Researcher: How can an antibody grip a site that mixes small, largely nonpolar loop residues with charged and polar side chains? The target is a bacterial CHY-type domain-containing protein, and each chain is numbered sequentially.

Target: MRIYGSTTDDATRCVHYATALDIVAIKFRCCGRYYPCYQCHAEGETHPAVRWPAAEWSERAILCGECRTELTITAYRQTTSCPACGAAFNERCGLHAHLYFEVPEPAPEPTPEPATAPPEGIRE

Starting Fv: VH: QVQLVQSGAEVKKPGASVKVSCKASGYTFTEYFMHWVRQAPGQGLEWMGYIDPKNGKTKYNEKFKGKATMTSDTSASTAYMELSSLRSDDTAVYYCARMLDENDLAFAYWGQGTTVTVSS VL: DIVMTQSPSTLSASVGDRVTITCKASQSIAELFAWYQQKPGKAPKLLISDASSLQSGVPSRFSGSGSGTEFTLTISSLQPDDFATYFCQQSFNATRTFGQGTKLEIK

Predicted complex (target, then binder):
Amino acid sequence: MRIYGSTTDDATRCVHYATALDIVAIKFRCCGRYYPCYQCHAEGETHPAVRWPAAEWSERAILCGECRTELTITAYRQTTSCPACGAAFNERCGLHAHLYFEVPEPAPEPTPEPATAPPEGIRE
Amino acid sequence: QVQLVQSGAEVKKPGASVKVSCKASGYTFTEYFMHWVRQAPGQGLEWMGYIDPKNGKTKYNEKFKGKATMTSDTSASTAYMELSSLRSDDTAVYYCARMLDENDLAFAYWGQGTTVTVSS
Amino acid sequence: DIVMTQSPSTLSASVGDRVTITCKASQSIAELFAWYQQKPGKAPKLLISDASSLQSGVPSRFSGSGSGTEFTLTISSLQPDDFATYFCQQSFNATRTFGQGTKLEIK
Repeated sequence: MRIYGSTTDDATRCVHYATALDIVAIKFRCCGRYYPCYQCHAEGETHPAVRWPAAEWSERAILCGECRTELTITAYRQTTSCPACGAAFNERCGLHAHLYFEVPEPAPEPTPEPATAPPEGIRE
Repeated sequence: QVQLVQSGAEVKKPGASVKVSCKASGYTFTEYFMHWVRQAPGQGLEWMGYIDPKNGKTKYNEKFKGKATMTSDTSASTAYMELSSLRSDDTAVYYCARMLDENDLAFAYWGQGTTVTVSS
Repeated sequence: DIVMTQSPSTLSASVGDRVTITCKASQSIAELFAWYQQKPGKAPKLLISDASSLQSGVPSRFSGSGSGTEFTLTISSLQPDDFATYFCQQSFNATRTFGQGTKLEIK
């Protein structure tokens, strides 16, 4: 299985996210290719990312970089570690689920500055 | 055809150790974890841990840390589980098991079981 | 650990009966769930994976349903070969846990 993007190791870490817990790659709905993060996809493709609609969350679109087991989106969104090998996932990637999956948007709030807005890219 | 063939029954005294083997055939041994499951008399099934034959990494159920040691020999396509400092409550049937494939986490393939009896 | 609770512990039934066995998880486990059959002196046999996917060679009278926290195994018309003990299992995390078992006995 091929992982696209600017990977830095075989556990799917990339130049944007390289902590010990950044071990998940995501298959993008638009192209069917695995990338370590949203920004890797944006840098590597000429088409925009398309989010997975909730009706399609039974698809195996999440790859554990430690053991290469593929997970359904439904299972991934509920777990904090790989069901096959037990490797921990980065829990902070849940804050960026909206970049990959069609989740309800948070209630809109006035934002005085975008200094804490993430760059493109999310890991879960 | 995947097969898991285990070593024969063992009778041991308290304080001894035992090493159970599980010889795999019909697939590439290093591509799948080998799991161990125990069943004490009159009890249900308990997952004990796994070994990754590719690199020797293990994960143990906390209940069995210090009791069980899992190893493998890739040249013989054989997984091993050693139980140390045997007690009477280690009496059980011990199974090796493998997942169906990389997309299904259920145990589709089981060894025939190895009965370990610990009696004084 | 995720606790899997089966009911009933023992079920008496006759050939031809429809039976249902339930298993409840102590937390949501999505569909990462399996059913096994075990006969005396034999290893468990996988019947159903991913809550509802029937394994090859398993008769179609077996079916599974459920997601999240509650799961059922149904046998639509019992046959003599079906008298056995049944176990549920979660595979939501690497520390697998099994239900305590349901013994299905001939009435």

Modeller: It needs to cover the nonpolar surface while giving buried polar groups partners. The structures and binding effects discussed here may be plausible, but they are computed, not measured. Each variant is compared with the reference, the best design so far.

Researcher: What about heavy-chain p.Tyr50Arg + light-chain p.Ser28Asp + p.Ala30Met?

Modeller: Tyr50 rests against target Cys85 and hydrogen-bonds to its backbone. Ser28 bonds to target Gln78, while Ala30 grazes that residue, Thr74 and Ala75. The combination is predicted to impair binding severely, leaving no reliable pose. Putting a charge where an aromatic ring covers cysteine may contribute.

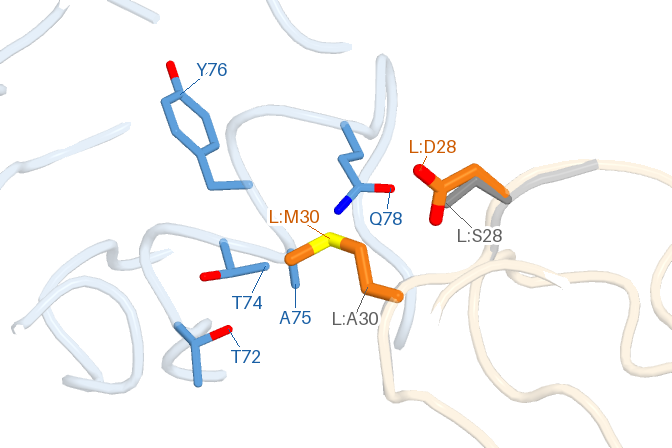
Light-chain p.Ala30Met + p.Ser28Asp overlaid on the reference pose, with old side chains gray, new ones orange, and target Thr74, Ala75 and Gln78 blue. Throughout, dashed lines are the polar contacts of just the one model drawn; the text follows the consensus of the predictions, so the two can differ.

Researcher: And heavy-chain p.Lys59Val + p.Asn103Trp + light-chain p.Arg96Asn?

Modeller: Lys59 brushes target Cys85, Asn103 lies against target Arg60 and bonds to it through its own backbone, and Arg96 bonds to target Pro83's backbone. Predicted binding is greatly impaired. The new contacts are uncertain, though tryptophan may be too bulky here.

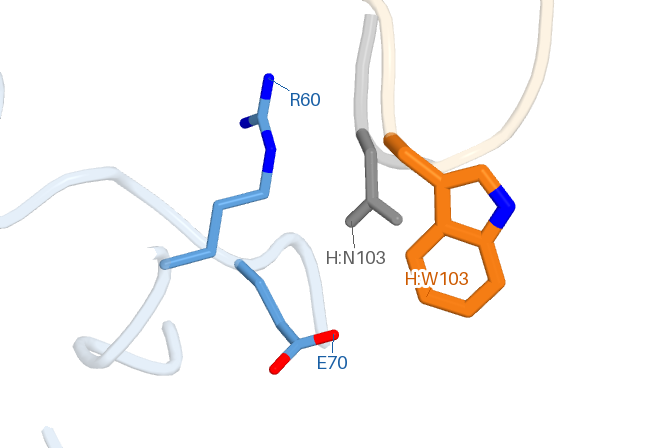
Heavy-chain p.Asn103Trp overlaid on the reference pose, with target Arg60 and Glu70.

Researcher: What does light-chain p.Leu32Met + p.Ala94Met do?

Modeller: Leu32 meets target Ala75 and Pro83, and Ala94 skims the target loop from Cys82 to Gly86. This pair is predicted to impair binding sharply. No dependable arrangement emerges, perhaps because a long methionine crowds the loop where alanine fits.

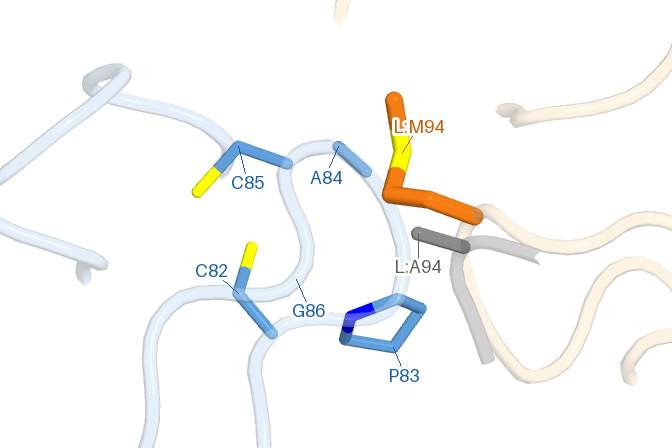
Light-chain p.Ala94Met overlaid on the reference pose, with target Cys82 through Gly86.

Researcher: How about heavy-chain p.Tyr50Arg + p.Lys57Gln + light-chain p.Phe92Tyr?

Modeller: Tyr50 holds target Cys85, Lys57 has no lasting contact, and Phe92 lies against target Gln78 and Thr79. Modelled binding is heavily impaired, and the pose is unresolved. Both variants containing Arg50 fare badly, which casts suspicion on it without isolating it.

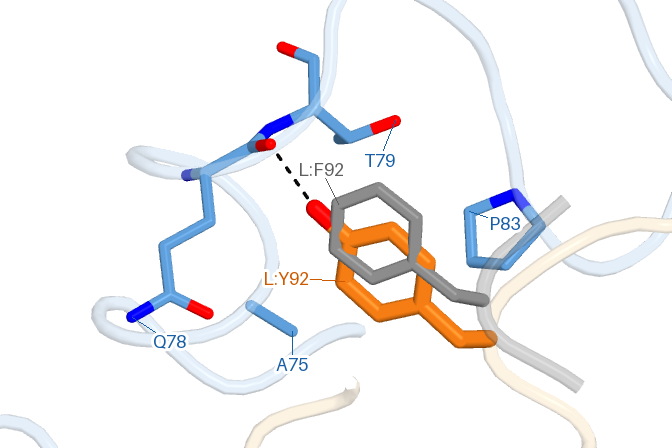
Light-chain p.Phe92Tyr with target Ala75, Gln78, Thr79 and Pro83.

Researcher: And heavy-chain p.Asn103Thr + light-chain p.Ala30Val + p.Asn93Ser?

Modeller: Asn103 engages target Arg60, Ala30 borders the target helix around Ala75, and Asn93 just reaches target Pro83. Together, the replacements are predicted to impair binding greatly. Threonine and valine branch near the backbone and might fit awkwardly, but no trustworthy structure supports that guess.

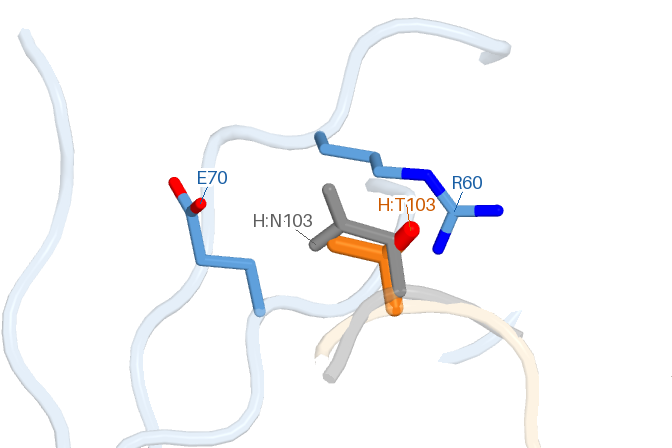
Heavy-chain p.Asn103Thr overlaid on the reference pose, with target Arg60 and Glu70.

Researcher: What happens with heavy-chain p.Glu102Pro + light-chain p.Ser91Asn?

Modeller: Glu102 lightly contacts target Thr69 and Glu70, as Ser91 does target Pro83. Predicted binding is essentially unchanged, so the starting design remains the reference. Pro102's backbone bonds to target Thr69, and heavy-chain Asn103 gains hydrogen bonds to target Glu70. Asn91 still grazes Pro83, but light-chain Arg96 loses its bond there. Gains and losses may cancel.

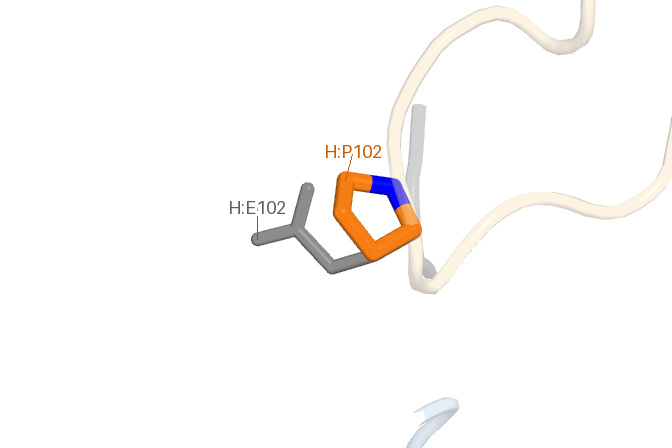
Heavy-chain p.Glu102Pro, with no target residue near enough to draw.

Researcher: And heavy-chain p.Asp52Tyr + light-chain p.Phe33Leu + p.Ser91Thr?

Modeller: Neither Asp52 nor light-chain Phe33 contacts the target steadily, and Ser91 brushes target Pro83. This variant is predicted to improve binding and becomes the reference. Tyr52 just reaches target Cys67, Leu33 has no stable contact, and Thr91 still brushes Pro83.

Elsewhere, heavy-chain Phe33 now also covers target Cys67 and Ala84, while light-chain Leu32 loses its packing against Pro83 and Arg96 its bond to it. Broader nonpolar coverage may outweigh those losses, though no single replacement can take the credit.

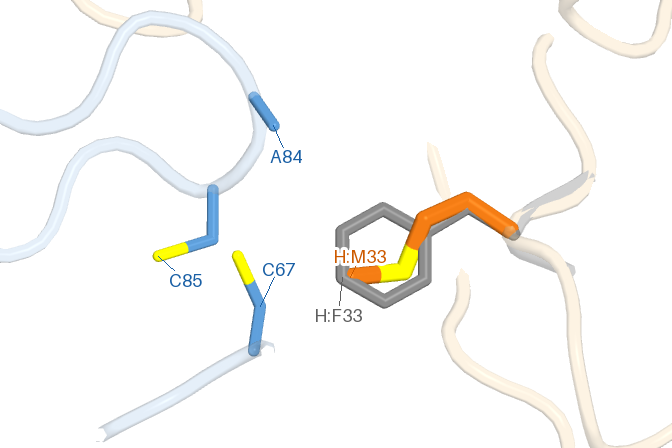
Heavy-chain p.Phe33Met overlaid on the reference pose, with target Cys67, Ala84 and Cys85.

Researcher: Before that variant in the series comes heavy-chain p.Phe33Met + light-chain p.Arg96Val, made from the starting design. How does it compare?

Modeller: In the starting design, heavy-chain Phe33 rests on target Cys85 and Arg96 bonds to target Pro83's backbone. Replacing both is predicted to impair binding severely, with no settled pose. Flexible methionine may substitute poorly for a flat ring. The design carried forward keeps that ring and adds heavy-chain Tyr52 and light-chain Leu33 and Thr91.

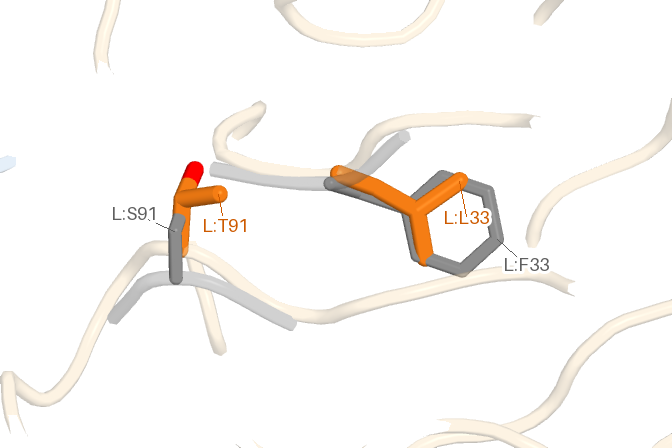
Light-chain p.Ser91Thr + p.Phe33Leu, with no target residue near enough to draw.

Researcher: On that reference, what about heavy-chain p.Lys59Met + light-chain p.Phe92Trp?

Modeller: Lys59 skims target Cys85, and Phe92 covers target Gln78 and Thr79. The prediction is greatly impaired binding, without a credible complex. Tryptophan's larger ring might not fit, although the lysine replacement could also matter.

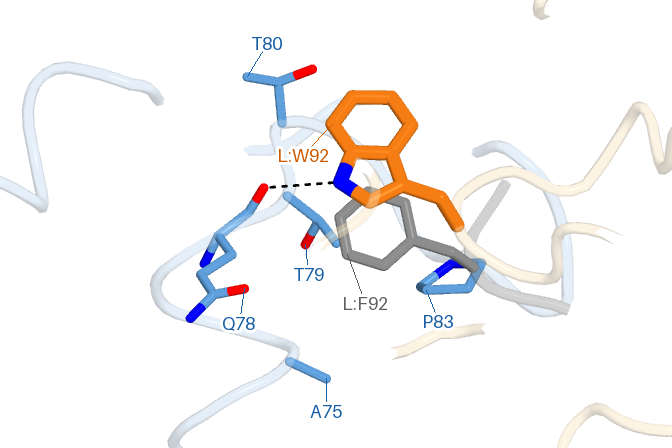
Light-chain p.Phe92Trp with target Ala75, Gln78, Thr79 and Pro83.

Researcher: And light-chain p.Ser28Tyr + p.Ala30Val + p.Phe92Thr?

Modeller: All three original residues meet target Gln78: Ser28 by a hydrogen bond, Ala30 glancingly, and Phe92 by packing that extends to target Thr79. Replacing them is predicted to impair binding drastically. The new contacts cannot be placed, but reshaping so much around one glutamine plausibly spoils the fit.

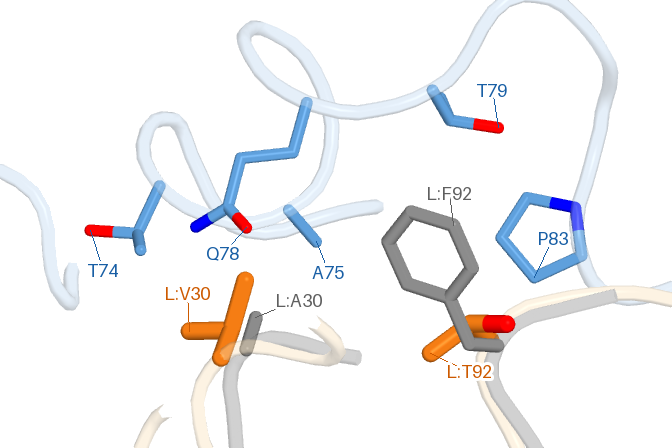
Light-chain p.Phe92Thr + p.Ala30Val overlaid on the reference pose, with target Thr74, Ala75, Gln78 and Thr79.

Researcher: What comes of heavy-chain p.Asp101Ser + p.Glu102Thr?

Modeller: Asp101 has no persistent contact, and Glu102 grazes target Thr69 and Glu70. The pair is predicted to improve binding, and both replacements join the reference. Ser101 stays without a steady partner, Thr102's backbone bonds to Thr69, and heavy-chain Asn103 settles against Glu70, bonding to its side chain and backbone.

Removing negative charge near a glutamate may let the loop approach. The Pro102 variant forms similar bonds without a net gain, however, so those bonds alone do not explain the result.

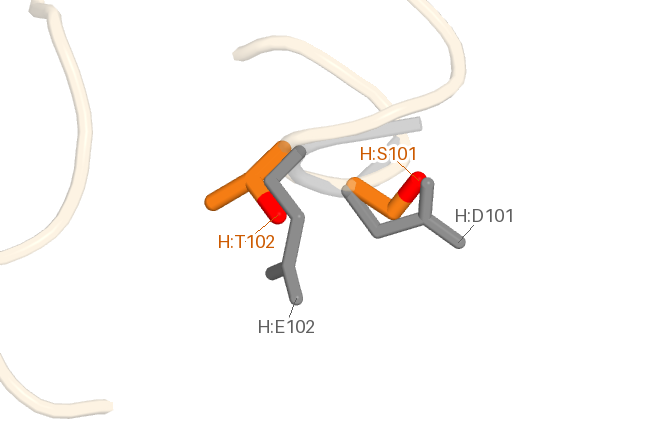
Heavy-chain p.Glu102Thr + p.Asp101Ser, with no target residue near enough to draw.

Researcher: And heavy-chain p.Thr102Gly + p.Asn103Thr?

Modeller: Thr102 bonds to target Thr69, while Asn103 engages target Arg60 and Glu70. This change is predicted to impair binding. Gly102 only brushes Thr69 and Glu70, and Thr103 keeps Arg60 but loses Glu70. Glycine may loosen the loop, and threonine probably lacks the reach of asparagine's amide.

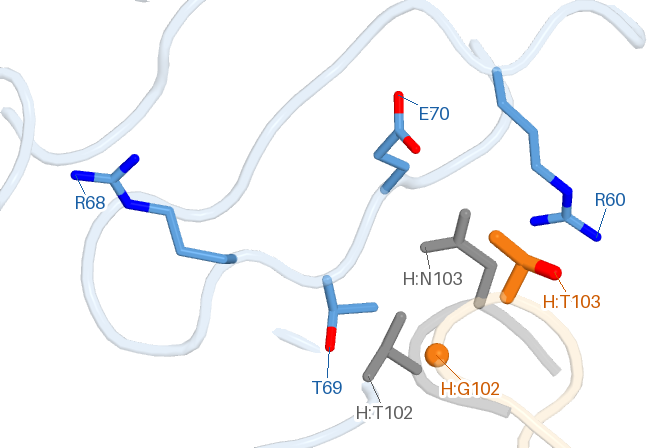
Heavy-chain p.Asn103Thr + p.Thr102Gly with target Arg60, Arg68, Thr69 and Glu70.

Researcher: How does light-chain p.Ala30Val + p.Asn93Ser fare?

Modeller: Ala30 lightly meets target Thr74, Ala75 and Gln78, and Asn93 skims target Ser81 and Pro83. Binding is predicted to be impaired. Val30 presses against Thr74 and Gln78, while Ser93 retains only a faint contact with Pro83. The contacts do not clearly explain this, and added packing evidently guarantees no benefit.

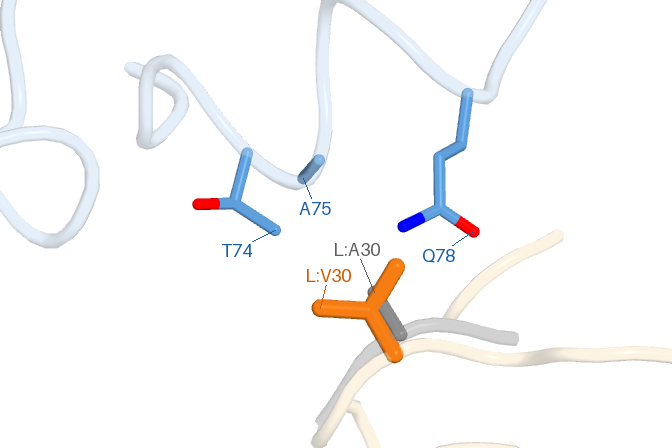
Light-chain p.Ala30Val with target Thr74, Ala75 and Gln78.

Researcher: What about heavy-chain p.Phe33Pro + light-chain p.Asn93Ser?

Modeller: Phe33 spans target Cys67, Ala84 and Cys85, and Asn93 grazes target Ser81 and Pro83. These replacements are predicted to impair binding profoundly, leaving the pose undefined. Both variants lacking this ring fare badly, suggesting that its broad face matters, although neither changes it alone.

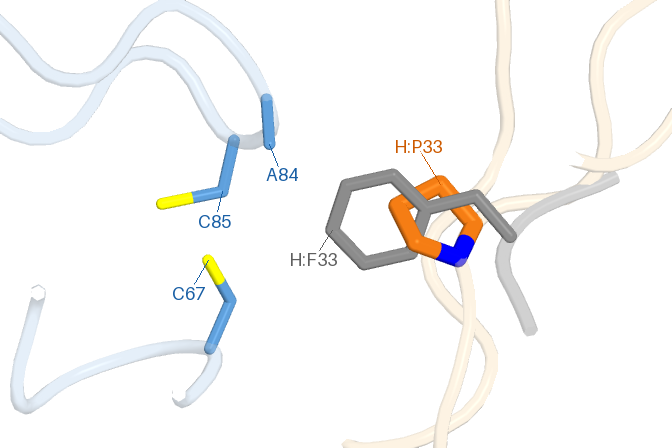
Heavy-chain p.Phe33Pro with target Cys67, Ala84 and Cys85.

Researcher: Which design is best overall?

Modeller: It carries heavy-chain p.Asp52Tyr + p.Asp101Ser + p.Glu102Thr + light-chain p.Phe33Leu + p.Ser91Thr. This set is predicted to improve binding greatly over the start, with moderate confidence in the interface.

Final Fv: VH: QVQLVQSGAEVKKPGASVKVSCKASGYTFTEYFMHWVRQAPGQGLEWMGYIYPKNGKTKYNEKFKGKATMTSDTSASTAYMELSSLRSDDTAVYYCARMLSTNDLAFAYWGQGTTVTVSS VL: DIVMTQSPSTLSASVGDRVTITCKASQSIAELLAWYQQKPGKAPKLLISDASSLQSGVPSRFSGSGSGTEFTLTISSLQPDDFATYFCQQTFNATRTFGQGTKLEIK

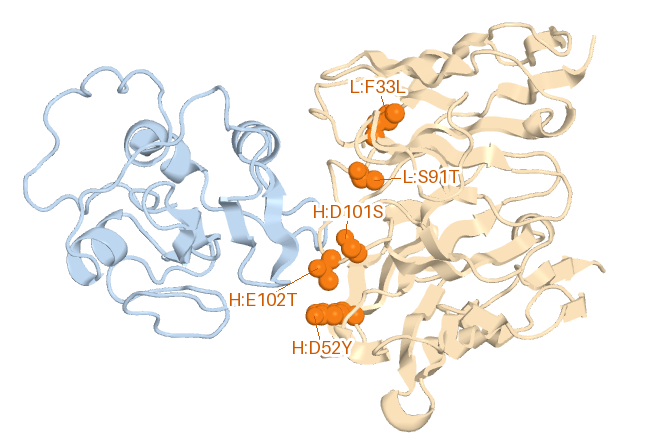
The whole final complex, with the target pale blue, the binder pale orange, and side chains that differ from the start as orange spheres.

Researcher: What does this target want from a binder?

Modeller: The predictions favor nonpolar cover over target Cys67 and Pro83 to Cys85, from aromatic heavy-chain Phe33 and Tyr50, aliphatic heavy-chain Leu105 and small light-chain Ala94. Tyr50 also bonds to the target backbone. Near target Thr69 and Glu70, they favor uncharged heavy-chain Ser101 and Thr102, with Asn103 linking target Arg60 and Glu70.

On the light chain, Asp50 forms a salt bridge with target Arg60, Glu31 and Ser28 hydrogen-bond to target Thr72 and Gln78 respectively, and Phe92 covers target Gln78 and Thr79.

The predictions disfavor replacing those aromatic residues or heavy-chain Asn103, and enlarging light-chain Ala30 or Ala94. Because every variant combines replacements, each of these preferences remains an inference.